# Minibinder mutations against a Dorcoceras hygrometricum B3 domain-containing protein

The target is a B3 domain-containing protein from Dorcoceras hygrometricum.

Target sequence: MAKSIRIAGEDIELDEFMIEGSLNLMALLSGNNKLDEATMRKAEYYRGMIAQVETNLRPEPAEPEPEAPAWTRELIGICSIPIQKKITSSDVNHGLCRLLLPKEPVKKILQSMPLNPNENITKGINVAVYGPDGKEYVMIFMLWTDKFYVLKSKNWLRFCSYYGIGTSSTLTVKMFRHRQTNDLCFAITW

Starting binder: SKKKKEKIRKKLDKRMDITLKAFMELSKMYKEAKKKGDKKQMERADIASDAAVELYNLLFRLFSLV

Co-folded model of the target and the binder:
Amino acid sequence: MAKSIRIAGEDIELDEFMIEGSLNLMALLSGNNKLDEATMRKAEYYRGMIAQVETNLRPEPAEPEPEAPAWTRELIGICSIPIQKKITSSDVNHGLCRLLLPKEPVKKILQSMPLNPNENITKGINVAVYGPDGKEYVMIFMLWTDKFYVLKSKNWLRFCSYYGIGTSSTLTVKMFRHRQTNDLCFAITW
Amino acid sequence: SKKKKEKIRKKLDKRMDITLKAFMELSKMYKEAKKKGDKKQMERADIASDAAVELYNLLFRLFSLV
């Protein structure tokens, strides 16, 4: 059955692409301790297809930013562009304890807000994460396995529980430097 | 319709979860190959893990657009 989503003026067959790609990547896990030539050919085939789909995608216009909470005037120094993050099931999985951030927005922010010399993103950076009411949660901002930016901590699950964040939530995430300490911080609104 | 969009979001969410698990297994394969000095398996695991990352990022972008 063909179901498509209109993306960048193209109707894309989601079921065929999604099922085949996911199943082939899962086949790498089916008891194999060694990657064979056939598996590698399939991986390269799907990388080519992914690249082609990505060149046809166009960004939707940015949604309006929520109004800044009143407490931000006292704490927020230099602030990033917003990251819009639609919550996935893995983001609220109690076994994972992390929010996975989109790679390209974070890369762009870090180009304009470089890390301080003492901030090692591969080891993890302790950051304050603020909700809309100014309540603070300490988490670890890191580049997990050199591939994914995350906010990692059991405090992420406490954040979700306290504010009622689930798979239907879309969050606006901003990175900023604390006005007084210059510490790297996050503000999350919705 | 809202129900149609929600079905698509659930499919994309499930596929993202599967892809992330595959990436984690490929990362383990890379580490094991490194301990053994198996350079060919290291290269293959790295290429396959890059494919998993690329697939995940595309799935997430689609998930965000629905």
């Amino acid at each position: 059955m063909a179901k498509s989503i209109r993306i960048a003026g193209e109707d894309i067959e989601l079921d065929e692409f999604m099922i085949e790609g996911s199943l082939n990547l899962m086949a790498l896990l089916s008891g194999n301790n060694k990657l064979d030539e056939a598996t590698m050919r399939k991986a390269e085939y799907y990388r080519g297809m992914i690249a082609q789909v990505e060149t046809n995608l166009r960004p939707e216009p940015a949604e309006p930013e929520p109004e800044a909470p009143a407490w931000t005037r006292e704490l927020i120094g230099i602030c990033s562009i917003p990251i819009q993050k639609k919550i996935t099931s893995s983001d609220v999985n109690h076994g994972l304890c992390r929010l996975l951030l989109p790679k390209e927005p974070v890369k762009k922010i870090l180009q304009s807000m470089p890390l301080n010399p003492n901030e090692n993103i591969t080891k993890g950076i302790n950051v304050a994460v603020y909700g809309p009411d100014g309540k603070e949660y300490v988490m670890i901002f890191m580049l997990w396995t050199d591939k994914f930016y995350v906010l990692k901590s059991k405090n992420w699950l406490r954040f979700c529980s306290y504010y009622g964040i689930g798979t239907s939530s879309t969050l606006t995430v901003k990175m900023f430097r604390h006005r007084q300490t210059n510490d790297l911080c996050f503000a999350i609104t919705w | 319709s809202k129900k149609k969009k929600e079905k698509i979001r659930k499919k994309l969410d499930k596929r993202m979860d599967i892809t992330l698990k595959a990436f984690m297994e490929l990362s383990k394969m890379y580490k094991e190959a490194k301990k053994k000095g198996d350079k060919k398996q290291m290269e293959r695991a790295d290429i396959a893990s890059d494919a998993a990352v690329e697939l995940y990022n595309l799935l997430f972008r689609l998930f965000s657009l629905v």

All structures and outcomes here are computed predictions, with no experimental measurements behind them.

Mutant 1. A48→E changes a residue in the binder's second helix that only grazes target L28 and M40. The mutant ranks about level with the starting design, which remains the parent. The binder shifts position, leaving E48 just within reach of target I7, and binder M29, D38 and Q41 lose contacts with the target's N33–L35 loop. These changes do not explain why the ranking holds.

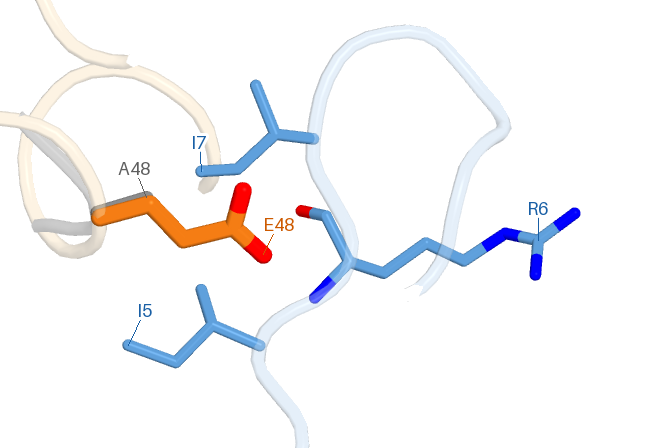
A48→E near target I5, R6 and I7, with the old binder laid onto the new pose (old side chain gray, new one orange, target residues blue). These views use one predicted model apiece and draw its polar contacts as dashes; a bond that most other predictions lack is treated as absent in the text.

Mutant 2. D50→N removes the charge from a second-helix residue that forms a salt bridge with target K147. The predicted effect is neutral, and the parent stays. N50 hydrogen bonds to the same lysine, which may be an adequate substitute, although binder D38 and Q41 lose polar contacts with the target's N33–L35 loop.

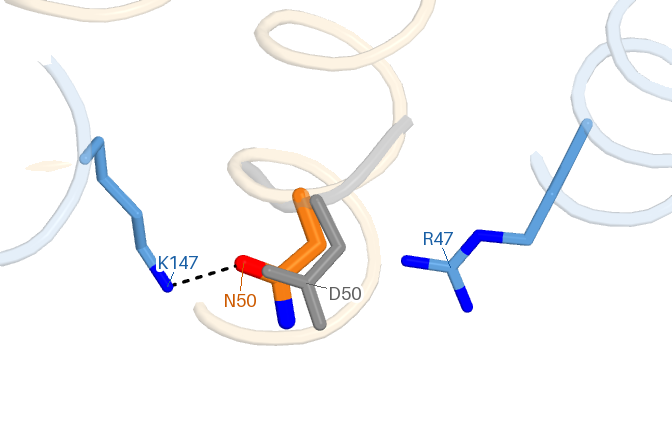
D50→N beside target R47 and K147.

Mutant 3. E54→D shortens a second-helix acid that lies against target R47 and I50 and pairs with the arginine's charge. The mutation is expected to enhance affinity and is carried forward. D54 keeps the salt bridge and the I50 contact, while binder D13 loses target T88 and binder D38 loses target K34. The shorter side chain may hold the charge pair with less flexibility, but the contacts show no clear cause.

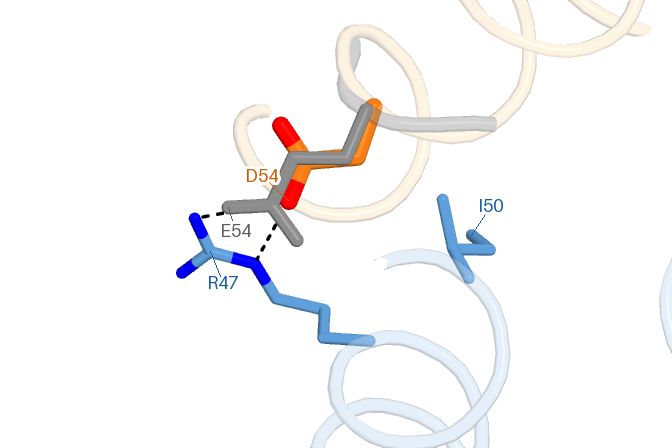
E54→D with target R47 and I50.

Mutant 4. D13→L replaces a first-helix aspartate that rests on target S89 and hydrogen bonds to its backbone and side chain. The predicted effect is strongly negative, so D13 stays. The mutant cannot be placed reliably on the target. Leucine's side chain makes no hydrogen bonds, which suggests that the polar link to S89 helps anchor the binder.

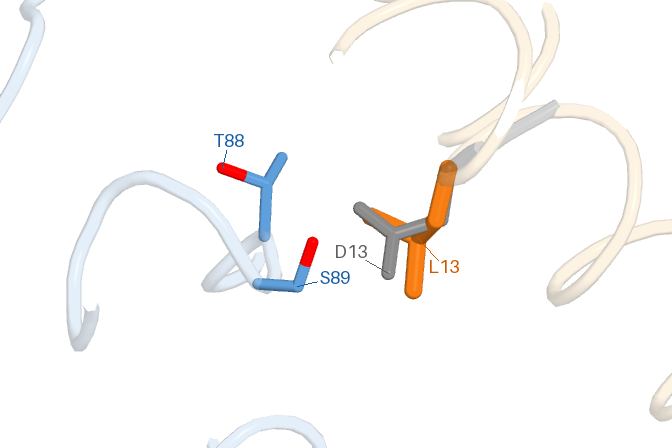
D13→L laid onto the parent's pose, near target T88 and S89.

Mutant 5. D13→M puts a longer, flexible side chain at the same binder position, opposite target S89. This mutant ranks far lower than the parent and is dropped. M13 touches target T88, S89 and T167 without hydrogen bonding. Elsewhere, binder L20, S49 and R61 gain contacts, and binder F63 loses target I87. The added contacts apparently cannot replace the hydrogen bonds to S89.

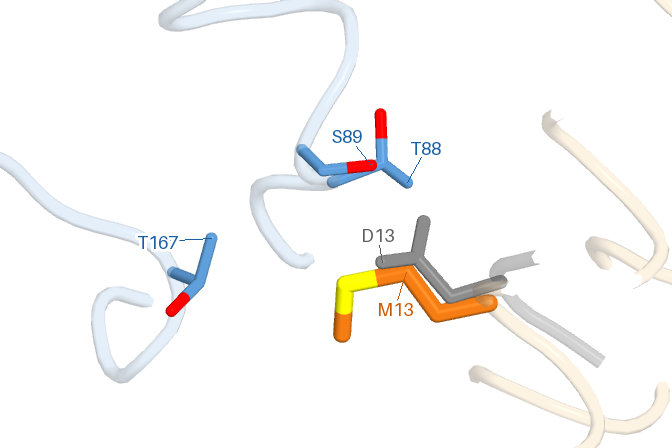
D13→M among target T88, S89 and T167.

Mutant 6. L65→A trims a leucine near the binder's C-terminus that lies against target I7 and E60. Expected affinity is essentially unchanged, and the parent is kept. A65 scarcely reaches either residue, so packing at this end of the helix probably contributes little.

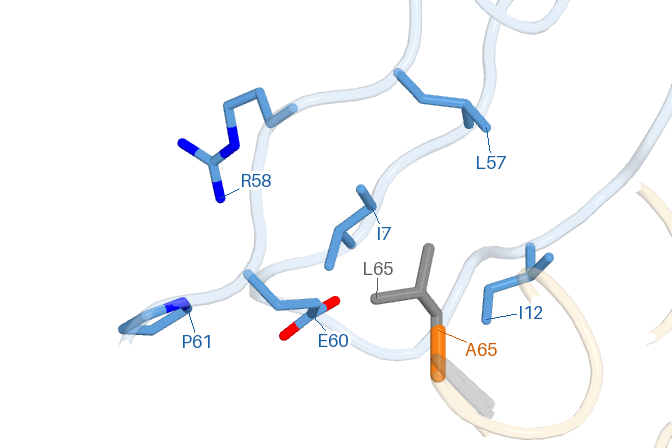
L65→A with surrounding target residues, including I7, L57 and E60.

Mutant 7. D50→Y exchanges the binder aspartate paired with target K147 for an aromatic residue. The mutation is expected to reduce affinity and is not kept. Y50 leans on target R47 and K147 without a salt bridge, while binder D13 regains target T88 and binder D38 regains target K34. Since asparagine is tolerated, this basic patch seems to prefer a compact polar partner, charged or not.

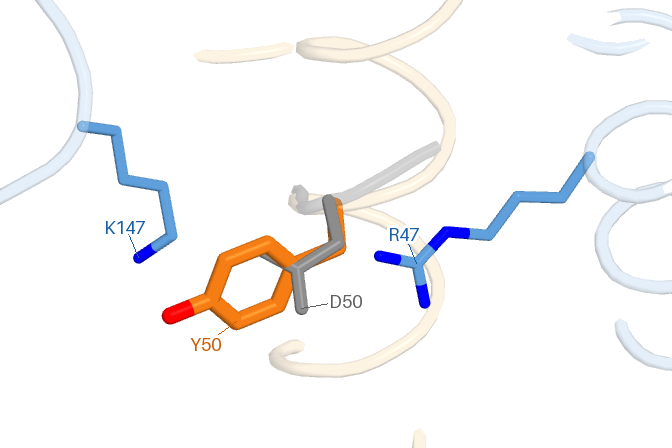
D50→Y beside target R47 and K147.

Mutant 8. N57→H alters a second-helix residue in only marginal contact with target E54, K103 and F148. The mutant ranks higher and becomes the parent. H57 now sits against target K103 and F148. Its ring probably fills space that asparagine leaves open, offering a flat surface to the phenylalanine while staying polar enough for a site near lysine.

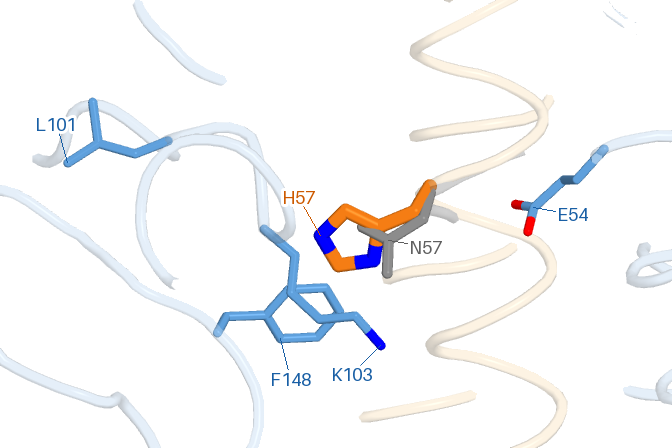
N57→H with target E54, L101, K103 and F148.

Mutant 9. I18→E introduces a charge where the binder's first helix meets target M26. The ranking hardly moves, and I18 is retained. E18 largely withdraws from the methionine, while binder K11 gains a salt bridge with target D15. Either the hydrophobic contact matters little or the new charge pair offsets its loss.

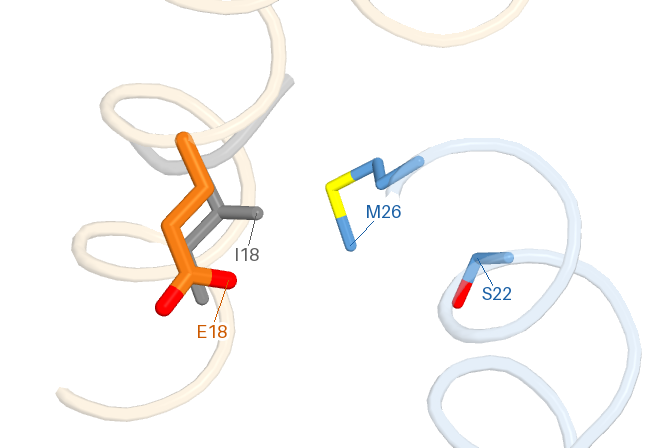
I18→E near target S22 and M26.

Mutant 10. R44→Y replaces a second-helix arginine that contacts target L35 and M40 and hydrogen bonds to the L35 backbone. The predicted effect is negative, and the parent stands. Y44 touches target L35, D36 and M40, and binder M29 picks up target K34, but the hydrogen bond is gone. That bond may secure the target loop better than the extra packing does.

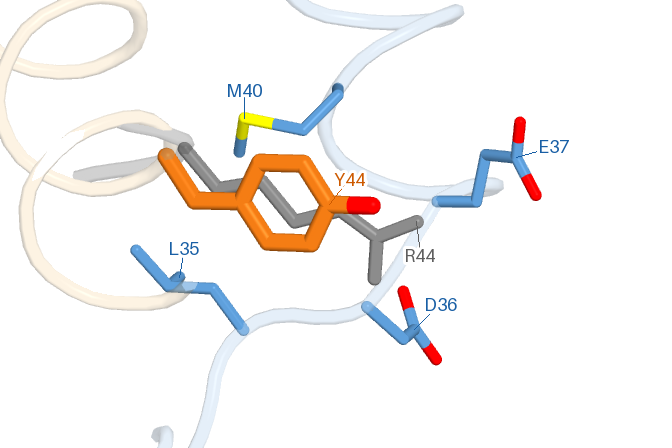
R44→Y with target L35, D36, E37 and M40.

Mutant 11. M24→F places a ring at the first-helix position that meets target W144. A large reduction in affinity is predicted, so M24 stays. F24 still contacts the tryptophan, but binder D46 loses its salt bridge with target K147. A rigid ring may adapt to W144 less well than flexible methionine, though the contacts hardly explain so large a drop.

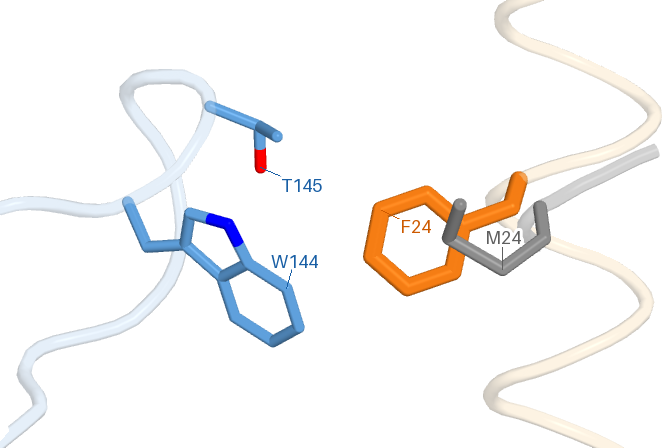
M24→F next to target W144 and T145.

Mutant 12. L55→F enlarges a second-helix residue that touches target S22 and I50. Mutant and parent rank about equally, and the parent is kept. F55 spreads across target M18, G21, S22, L25 and I50. There seems to be room for a larger hydrophobic group, but leucine may already cover what matters.

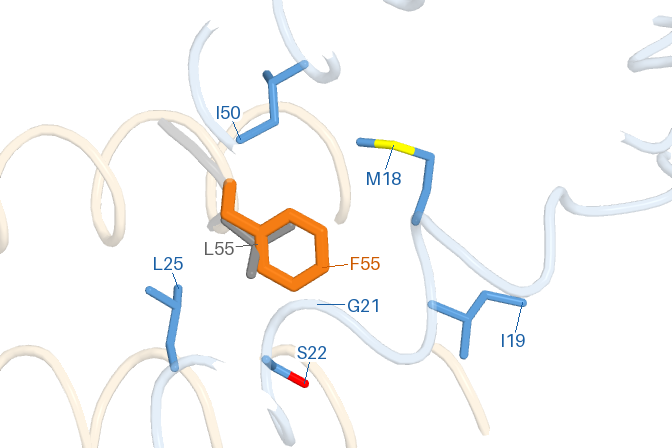
L55→F among target M18, I19, G21, S22, L25 and I50.

Mutant 13. M16→H substitutes a polar ring for the first-helix methionine lying against target T88. The mutant ranks much lower and is discarded. H16 still touches T88, but binder F60 no longer does. Binder L20 leaves target L100 and F148 for W144, and binder R15 gains a salt bridge with target E20. Methionine probably helps seat the neighboring hydrophobic side chains.

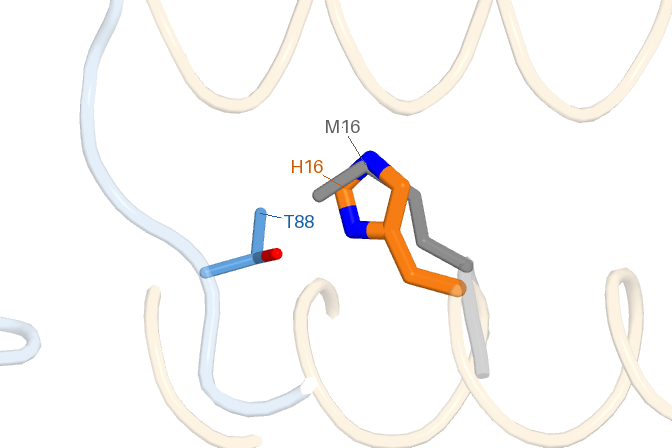
M16→H beside target T88.

Mutant 14. L58→Q puts an amide in place of a second-helix leucine nestled among target M18, I50, V53 and E54. This is expected to reduce affinity sharply, and L58 is retained. Q58 hydrogen bonds to target E54, but its packing shrinks to I50. Binder A22 and R61 also lose contacts, while binder K11 and L65 gain some. A hydrogen bond is probably poor compensation for leaving a mostly nonpolar pocket underfilled.

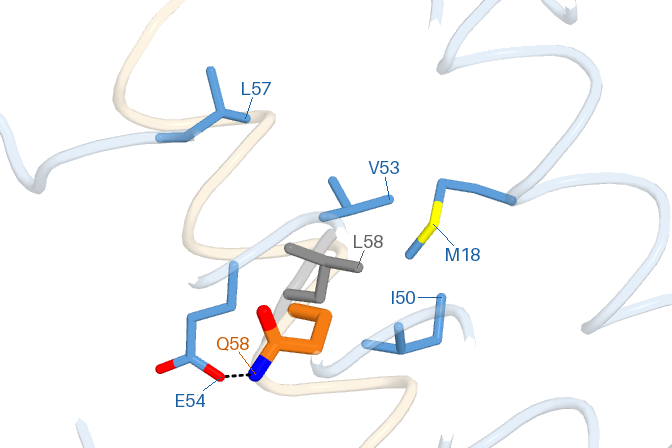
L58→Q with target M18, I50, V53, E54 and L57.

Mutant 15. L26→F enlarges a first-helix leucine that has no consistent target contact in the current parent. It ranks lower, so the parent is unchanged. F26 reaches target L35, and binder V66 gains a contact with target I7. These gains do not explain the decline; the ring may fit poorly within the binder itself.

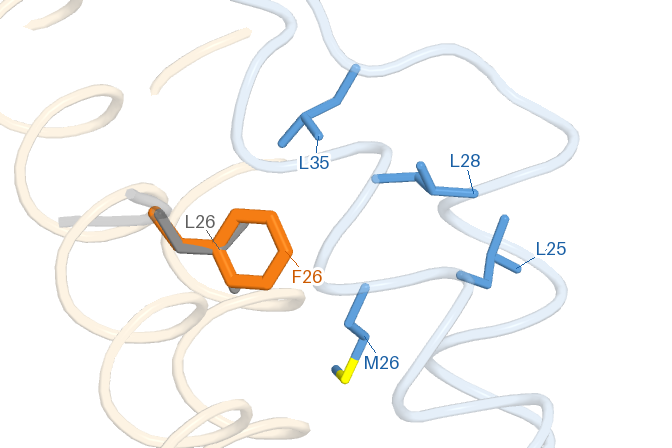
L26→F near target L25, M26, L28 and L35.

Mutant 16. M16→S swaps the binder methionine on target T88 for a small polar residue. The predicted effect is large and negative, and the mutation is dropped. S16 makes no lasting contact with the target, and binder F60 again loses T88. Histidine and serine share this loss, which suggests that a long, nonpolar side chain at position 16 supports F60.

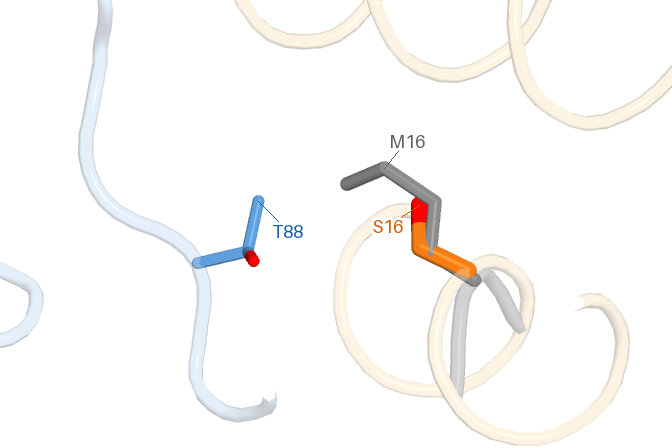
M16→S beside target T88.

Mutant 17. Y56→D replaces a second-helix tyrosine resting on target L100 and F148 with a short acid. The mutant ranks far lower than the parent, which is kept. No reliable bound arrangement emerges. Aspartate likely both removes the aromatic packing and brings an unpaired charge to a hydrophobic surface.

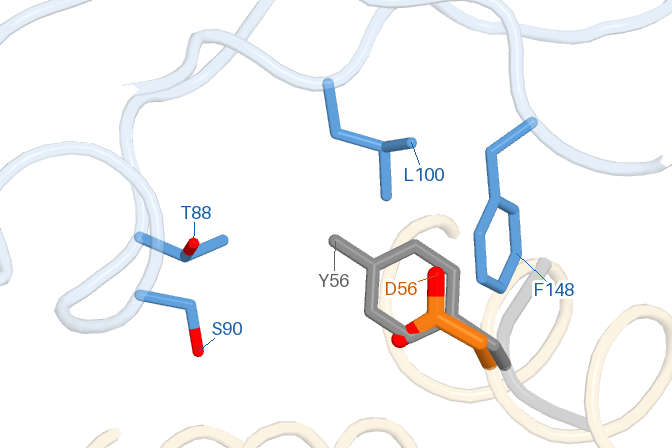
Y56→D with target T88, S90, L100 and F148.

The best design overall carries E54→D and N57→H. It ranks far higher than the starting binder, and its interface is predicted with confidence.

Final binder: SKKKKEKIRKKLDKRMDITLKAFMELSKMYKEAKKKGDKKQMERADIASDAAVDLYHLLFRLFSLV

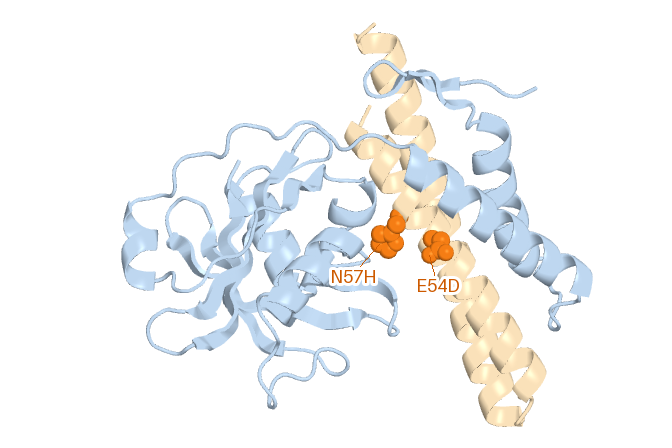
The final complex, with the target pale blue, the binder pale orange and the side chains from E54→D and N57→H as orange spheres.

Against this target, the predictions favor a binder that covers its hydrophobic patches with well-fitted side chains. These are an aromatic residue at binder position 56 for target L100 and F148, leucine at 58 for the pocket around target I50 and V53, and flexible methionines at 16 and 24 for target T88 and W144. Binder L20, F23, F60 and F63 also line the modelled interface but are untested.

The favored polar contacts are aspartate at binder position 13 for target S89, arginine at 44 for the target L35 backbone, and aspartate or asparagine at 50 for target K147. Aspartate at 54, facing target R47, and histidine at 57, against target K103 and F148, each improve predicted affinity. Binder positions 18, 48, 55 and 65 accept the substitutions tried without benefit, though the pose moves with the change at 48.

The predictions argue against nonpolar residues at binder position 13, polar replacements like those tried at 16, 56 and 58, and aromatic rings at 24, 26, 44 and 50. Touching more of the target does not by itself raise predicted affinity, particularly when it costs a hydrogen bond or salt bridge.